The target is holo-[acyl-carrier-protein] synthase from Bacillaceae.

Target sequence: MIIGIGIDLVEIPRIKGIIENKGSHFLQKVFTQKELAGAPLNPQRKIEYLAGRFAGKEAVAKAFGTGIGKQLNWKDIEISSLDSGKPIVVIKSTEVEKENLTIHISISHTKTIAIAKVIIEQI

Starting nanobody, numbered sequentially along the chain: QVQLVESGGRLVQTGGSLRLSCAASGDIPSDSVLGWFRQAPGKEREFVAAIIVFNQRPYYADSVAGRFTISRDNAKNTVALQMNSLKPEDTAIYYCAAIQFVGDSELEVYWGQGTQVTVSS

Predicted structure:
Amino acid sequence: MIIGIGIDLVEIPRIKGIIENKGSHFLQKVFTQKELAGAPLNPQRKIEYLAGRFAGKEAVAKAFGTGIGKQLNWKDIEISSLDSGKPIVVIKSTEVEKENLTIHISISHTKTIAIAKVIIEQI
Amino acid sequence: QVQLVESGGRLVQTGGSLRLSCAASGDIPSDSVLGWFRQAPGKEREFVAAIIVFNQRPYYADSVAGRFTISRDNAKNTVALQMNSLKPEDTAIYYCAAIQFVGDSELEVYWGQGTQVTVSS
């Protein structure tokens, strides 16, 4: 049964600007090492990838009903990839109920925005 | 298929107000994003505002936040953009858009034909 839905978006140029201004600080605050290691080498593709994961983390937090904060912070949400490239969500926090939950995520972008959709399903 | 028809674009003076409207028809799932983008001469199309159908949550570009308001009209297939405190840099062709996920990882974007907004000094 579906128990939560989250949709979020972010402007890709906004993420590009933050990376250019704050670089490593922003990356280390928001993304896990696994997420950073998975990023494309091409600079434009890397920005799109990071914007997608950023929107994805926001959408996950909205689907849980918490938003990004003390219960579920940036690094508590890890969006990795299967070998196929399909994104999957791993929740690292003990502050949210995650037993018997399946988290479905879709991430894509236009030229200027990244959009993520999250559906939380109870088994 | 989604069809989008914009209206309301015209010439206004700096500081003025304008309301754009978009009639959306066809299949619009609840997880759709409806919104407005704009394209100024010589620039790329940029995001202005969006609303998510199922919860009506609005999103705004930083450049328009506090000045523009997106809403769905009482007829739930109509999206409006109220634009206040207009500036010359708001001059652009404004496009209504419907953004829908196709399967798990792809977006399909439907565009209207656009409506010209010109803000004179």

All structures and binding effects described here are computed predictions, not experimental measurements.

The first mutant combines D31->S and Y59->V in the binder. D31 forms a salt bridge with target K117, while Y59 hydrogen-bonds to target D8, K62 and the I7 backbone and rests against L9. The pair is predicted to destabilize the complex. S31 only grazes the target and V59 retains just L9, so the lost polar bonds probably account for the cost.

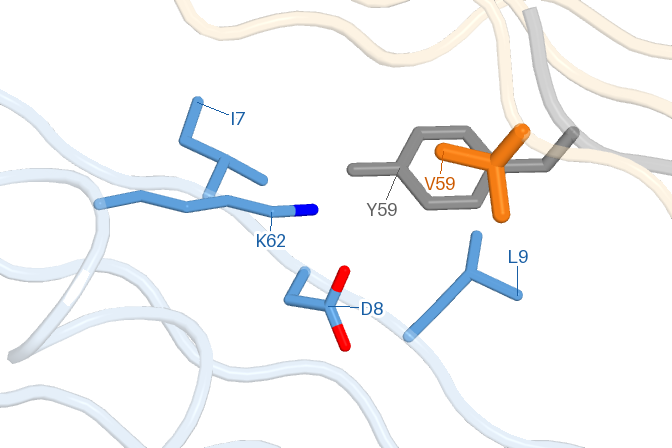
Y59->V near target I7, D8, L9 and K62, with the old side chain gray, the new one orange and target residues blue. Each close-up shows one of several predicted models, with close polar atoms joined by dashes; a bond that most other predictions lack is treated as absent in the text.

D31->S is next paired with F101->W in CDR3, where F101 lies against target S106, I107 and I115 through K117. Predicted affinity increases, and this mutant becomes the working design. W101 adds target S108 and gives up A116. Its larger ring may outweigh the missing salt bridge, although neither mutation is isolated.

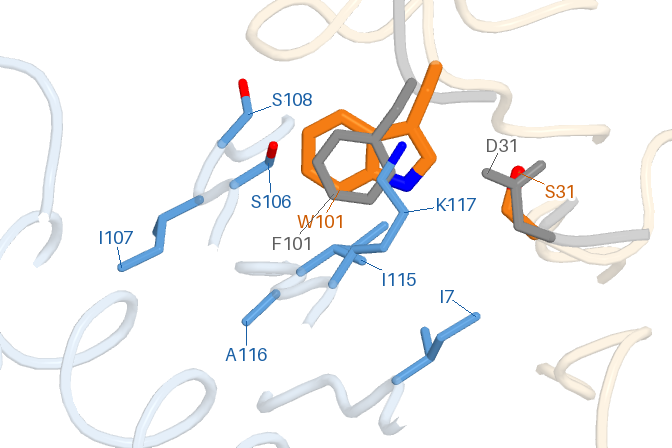
F101->W and D31->S near target I7, S106 to S108 and I115 to K117.

Y59->V, which removes the hydroxyl bonded to target D8 and K62, is combined with S105->W at a serine that brushes target I107 and S108. The modelled interaction gets much weaker. V59 scarcely reaches target L9, and W105 meets target K86. Both lost bonds and added bulk may contribute.

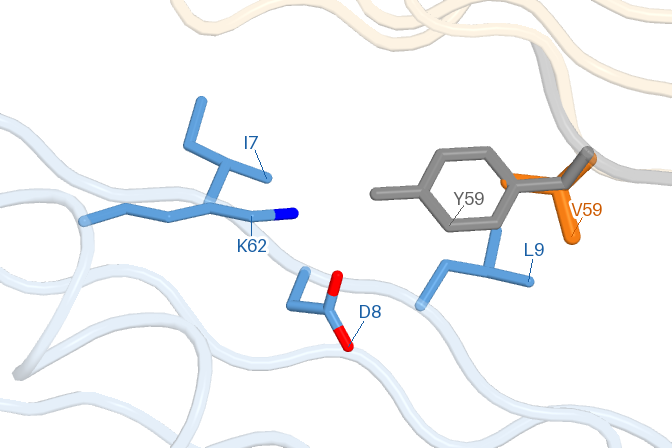
Y59->V beside target I7, D8, L9 and K62.

Another mutant carries R57->P, I99->F and V109->F. R57 sits against the like-charged target K62, I99 touches target T110, I113 and I115, and V109 touches T110. The set is predicted to be deleterious. P57 has no lasting contact, F99 keeps only I113, and F109 stays on T110. An aromatic ring may fit position 99 poorly, but the effects cannot be separated.

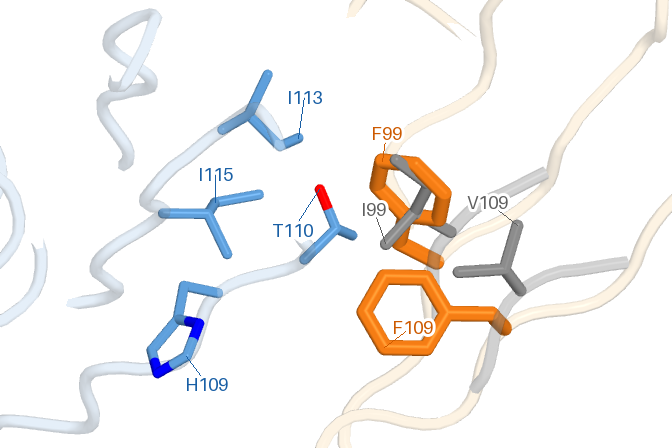
I99->F and V109->F near target H109, T110, I113 and I115.

I52->V shortens a CDR2 side chain resting on target I7. The mutation is expected to hurt. V52 still touches I7, but binder F54 no longer does, suggesting that isoleucine's extra carbon supports this small hydrophobic cluster.

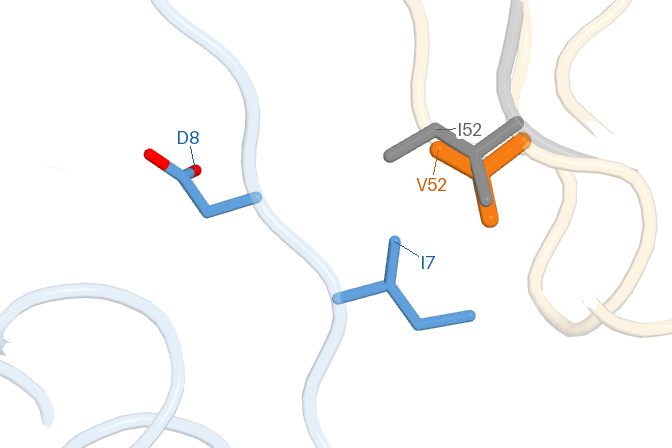
I52->V beside target I7 and D8.

S31->G, F54->W and Y59->L come together. S31 grazes target I7 and K117, F54 covers target I5 and I7, and Y59 bonds to target D8 and K62. Predicted affinity decreases sharply. G31 has no stable contact, W54 keeps only I5, and L59 touches only target L9. Leucine's inability to form side-chain hydrogen bonds is one likely factor.

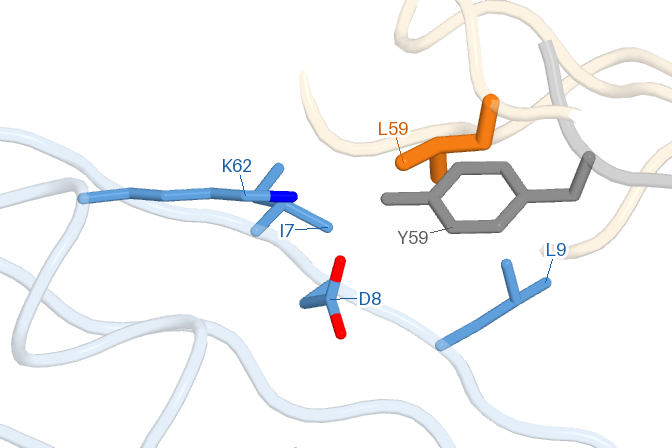
Y59->L beside target I7, D8, L9 and K62.

Y59->E alone replaces the tyrosine that bridges target D8 and K62. It is predicted to destabilize the complex greatly. E59 forms a salt bridge with K62 and touches target L9, but brings negative charge close to D8. A neutral hydroxyl on a ring appears to suit these oppositely charged neighbors better.

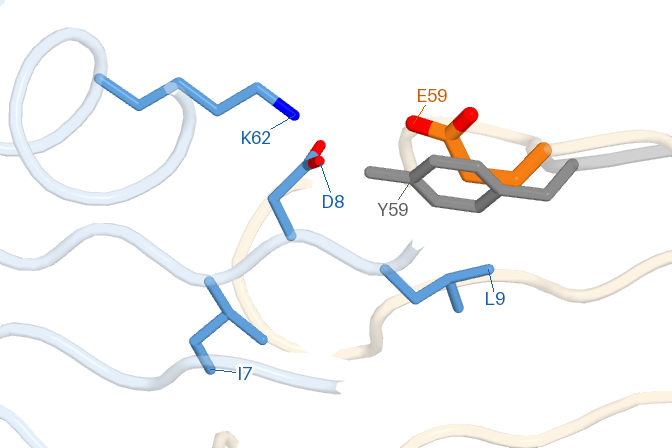
Y59->E with target I7, D8, L9 and K62.

N55->D puts an acid at a CDR2 position that only brushes target I7. The mutation is predicted to be beneficial and joins the working design. D55 forms a salt bridge with target K62. The likely advantage is that it reaches this lysine while Y59 keeps its bonds.

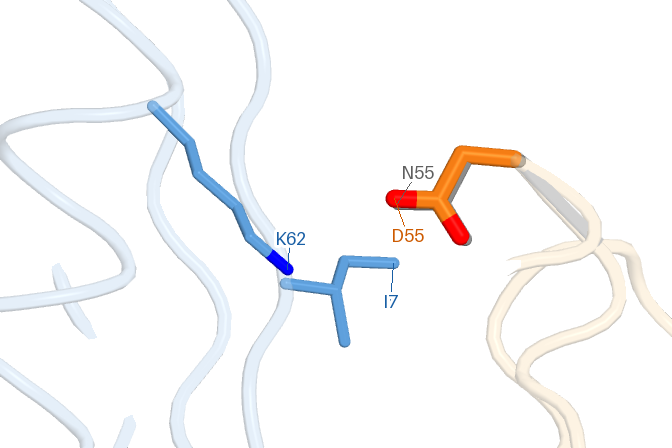
N55->D near target I7 and K62.

F54->Q exchanges the ring covering target I5 and I7 for a polar amide. The modelled interaction gets weaker. Q54 hydrogen-bonds to the I5 backbone, which apparently does not repay the loss of hydrophobic contact with two isoleucines.

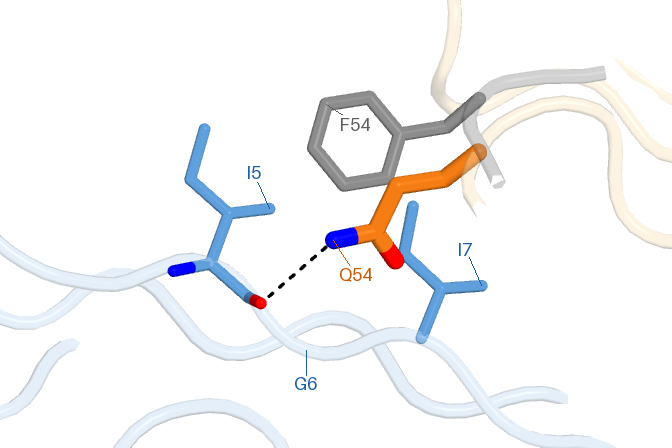
F54->Q alongside target I5, G6 and I7.

Y59->L is paired with L107->F, altering both the partner of target D8 and K62 and a CDR3 leucine lying on target S108, H109 and I115. The combination is expected to hurt considerably. L59 keeps only target L9, and F107 loses H109. The drop resembles those of other Y59 mutants, though F107 may share responsibility.

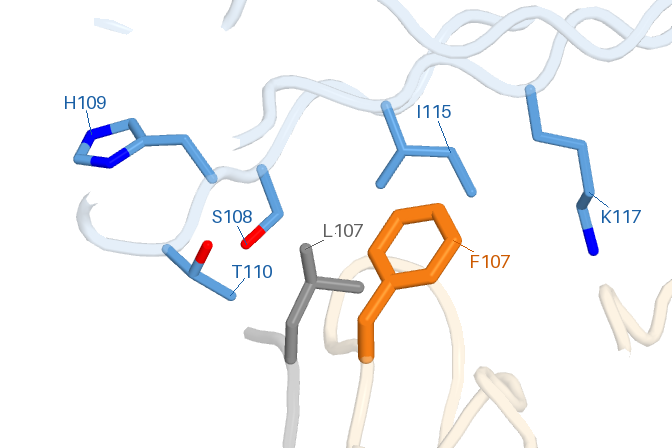
L107->F near target S108, H109, T110, I115 and K117.

W101->M replaces the ring that now spans target S106 to S108 and I115 to K117. Predicted affinity decreases. M101 reaches only S106, I107 and I115, suggesting that a slender, flexible chain cannot cover this strand surface as a broad ring does.

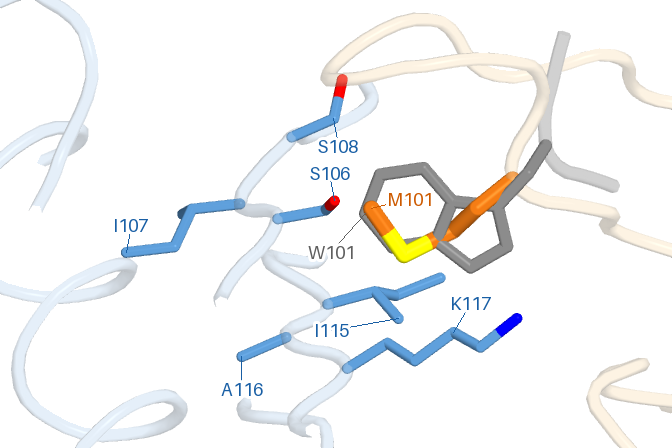
W101->M over target S106 to S108 and I115 to K117.

V33->L enlarges a CDR1 residue in contact with target L9. It is predicted to be deleterious. L33 merely skims target I7 and L9, and binder I52 and F54 both lose contacts. The longer side chain probably disturbs the seating of CDR2.

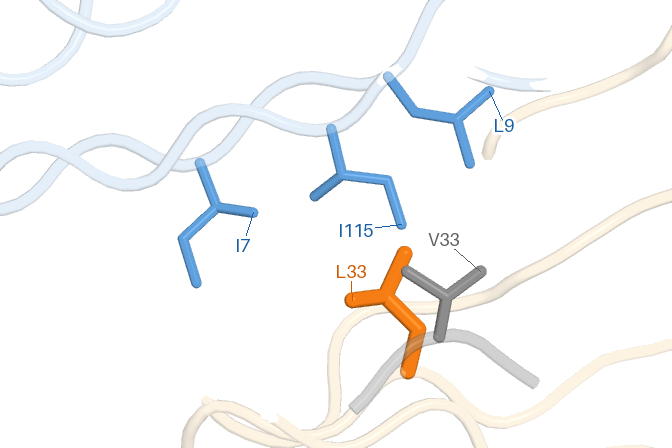
V33->L near target I7, L9 and I115.

S31->D, Q56->G and R57->H are made together. S31 lightly touches target I7 and K117, Q56 has no lasting contact, and R57 pairs with target D8 but lies against the positive K62. The set is predicted to stabilize the complex and is carried forward. D31 regains its salt bridge with K117, while H57 gives up D8 and only grazes K62. The restored bridge and reduced repulsion are both plausible causes, and contacts reveal no role for G56.

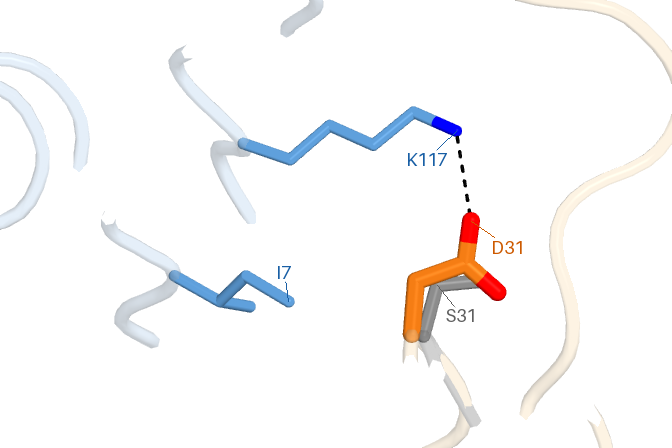
S31->D near target I7 and K117.

L107->S substitutes a small polar residue for the leucine on target S108, H109 and I115. The modelled interaction weakens. S107 hydrogen-bonds to S108 but leaves H109 and I115, and binder S105 loses its backbone bond to target S108. Nonpolar coverage seems more valuable here than the new bonds.

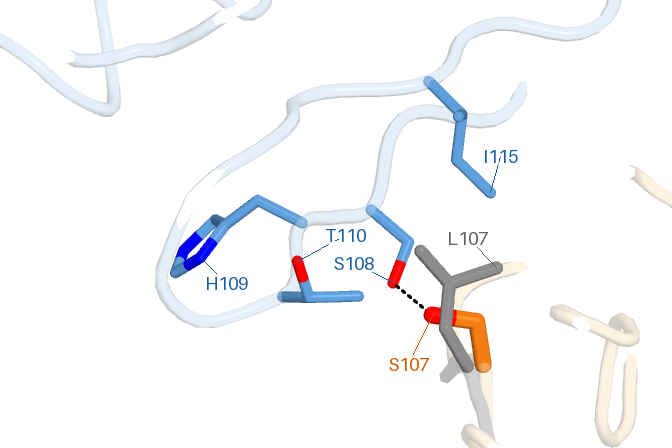
L107->S beside target S108, H109, T110 and I115.

P58->T, at a position without stable target contact, accompanies W101->F, which shrinks the ring over target S106 to S108 and I115 to K117. Predicted affinity decreases. T58 gains no lasting contact, and F101 misses S108. This fits a preference for tryptophan, although losing proline could also loosen CDR2.

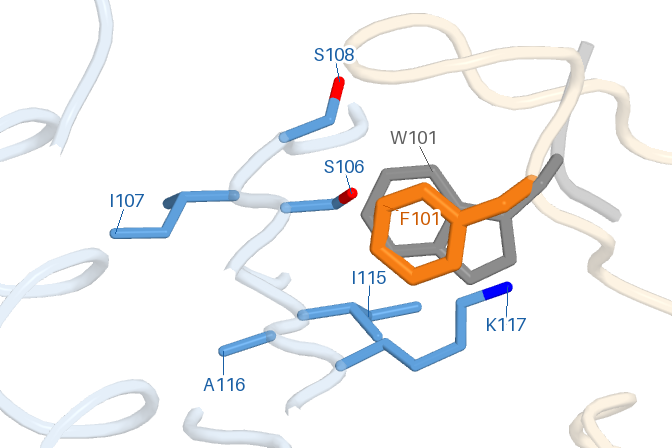
W101->F over target S106 to S108 and I115 to K117.

A further mutant combines I52->L, Y59->N and L107->F. I52 touches target I7 and D8, Y59 bonds to target D8 and K62, and L107 covers target S108, H109 and I115. It is predicted to be strongly deleterious. L52 loses D8, N59 bonds only to K62, F107 loses H109, and the salt bridge from binder D55 disappears. Disruption around target D8 and K62 is a likely contributor.

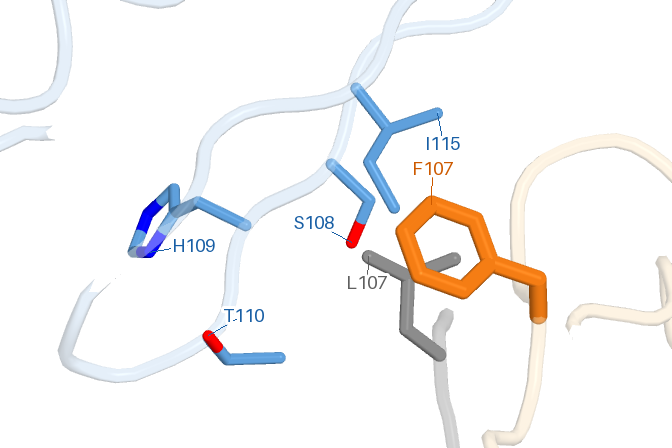
L107->F with target S108, H109, T110 and I115.

F54->W alone enlarges the ring on target I5 and I7. It is predicted to be roughly neutral, and the working design keeps F54. W54 touches both isoleucines, so either aromatic appears adequate. The earlier large drop involving W54 therefore more likely reflects the accompanying mutations.

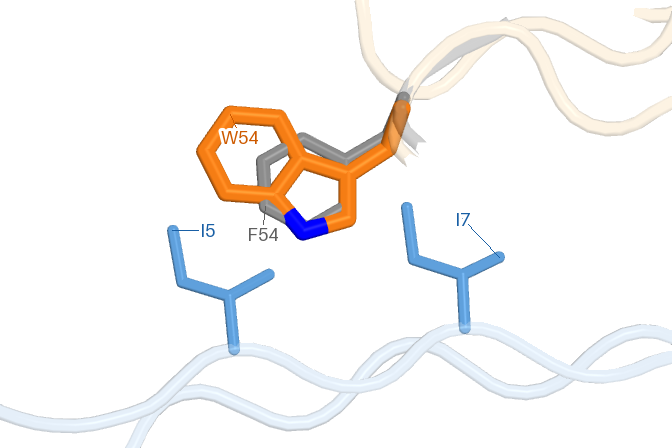
F54->W against target I5 and I7.

The best design overall carries N55->D, Q56->G, R57->H and F101->W, with D31 restored. Its modelled interaction is much stronger than that of the starting nanobody, and its interface is predicted with confidence.

Final sequence: QVQLVESGGRLVQTGGSLRLSCAASGDIPSDSVLGWFRQAPGKEREFVAAIIVFDGHPYYADSVAGRFTISRDNAKNTVALQMNSLKPEDTAIYYCAAIQWVGDSELEVYWGQGTQVTVSS

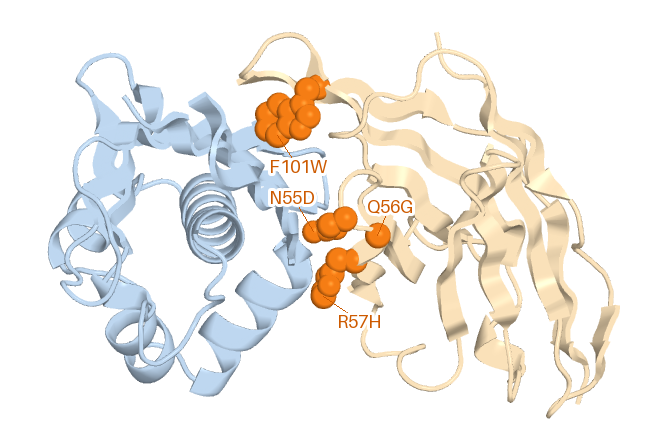
The final complex, with the target pale blue, the binder pale orange and side chains that differ from the start as orange spheres.

The predictions favor a binder that covers the target's strands with well-fitted hydrophobic side chains. These are tryptophan at 101 over target S106 to S108 and I115 to K117, leucine at 107 beside target H109, and an aromatic at 54 on target I5 and I7, supported by binder I52 and V33. They also favor tyrosine at 59 between target D8 and K62, since every mutant lacking it fares worse, usually by a wide margin. Aspartate at 55 is expected to help by pairing with target K62, and aspartate at 31 may do likewise with target K117, though it is never tested alone. The predictions argue against trading hydrophobic contact for hydrogen bonds at 54 or 107, shrinking 52 or 101, enlarging 33, or placing an acid at 59 next to target D8.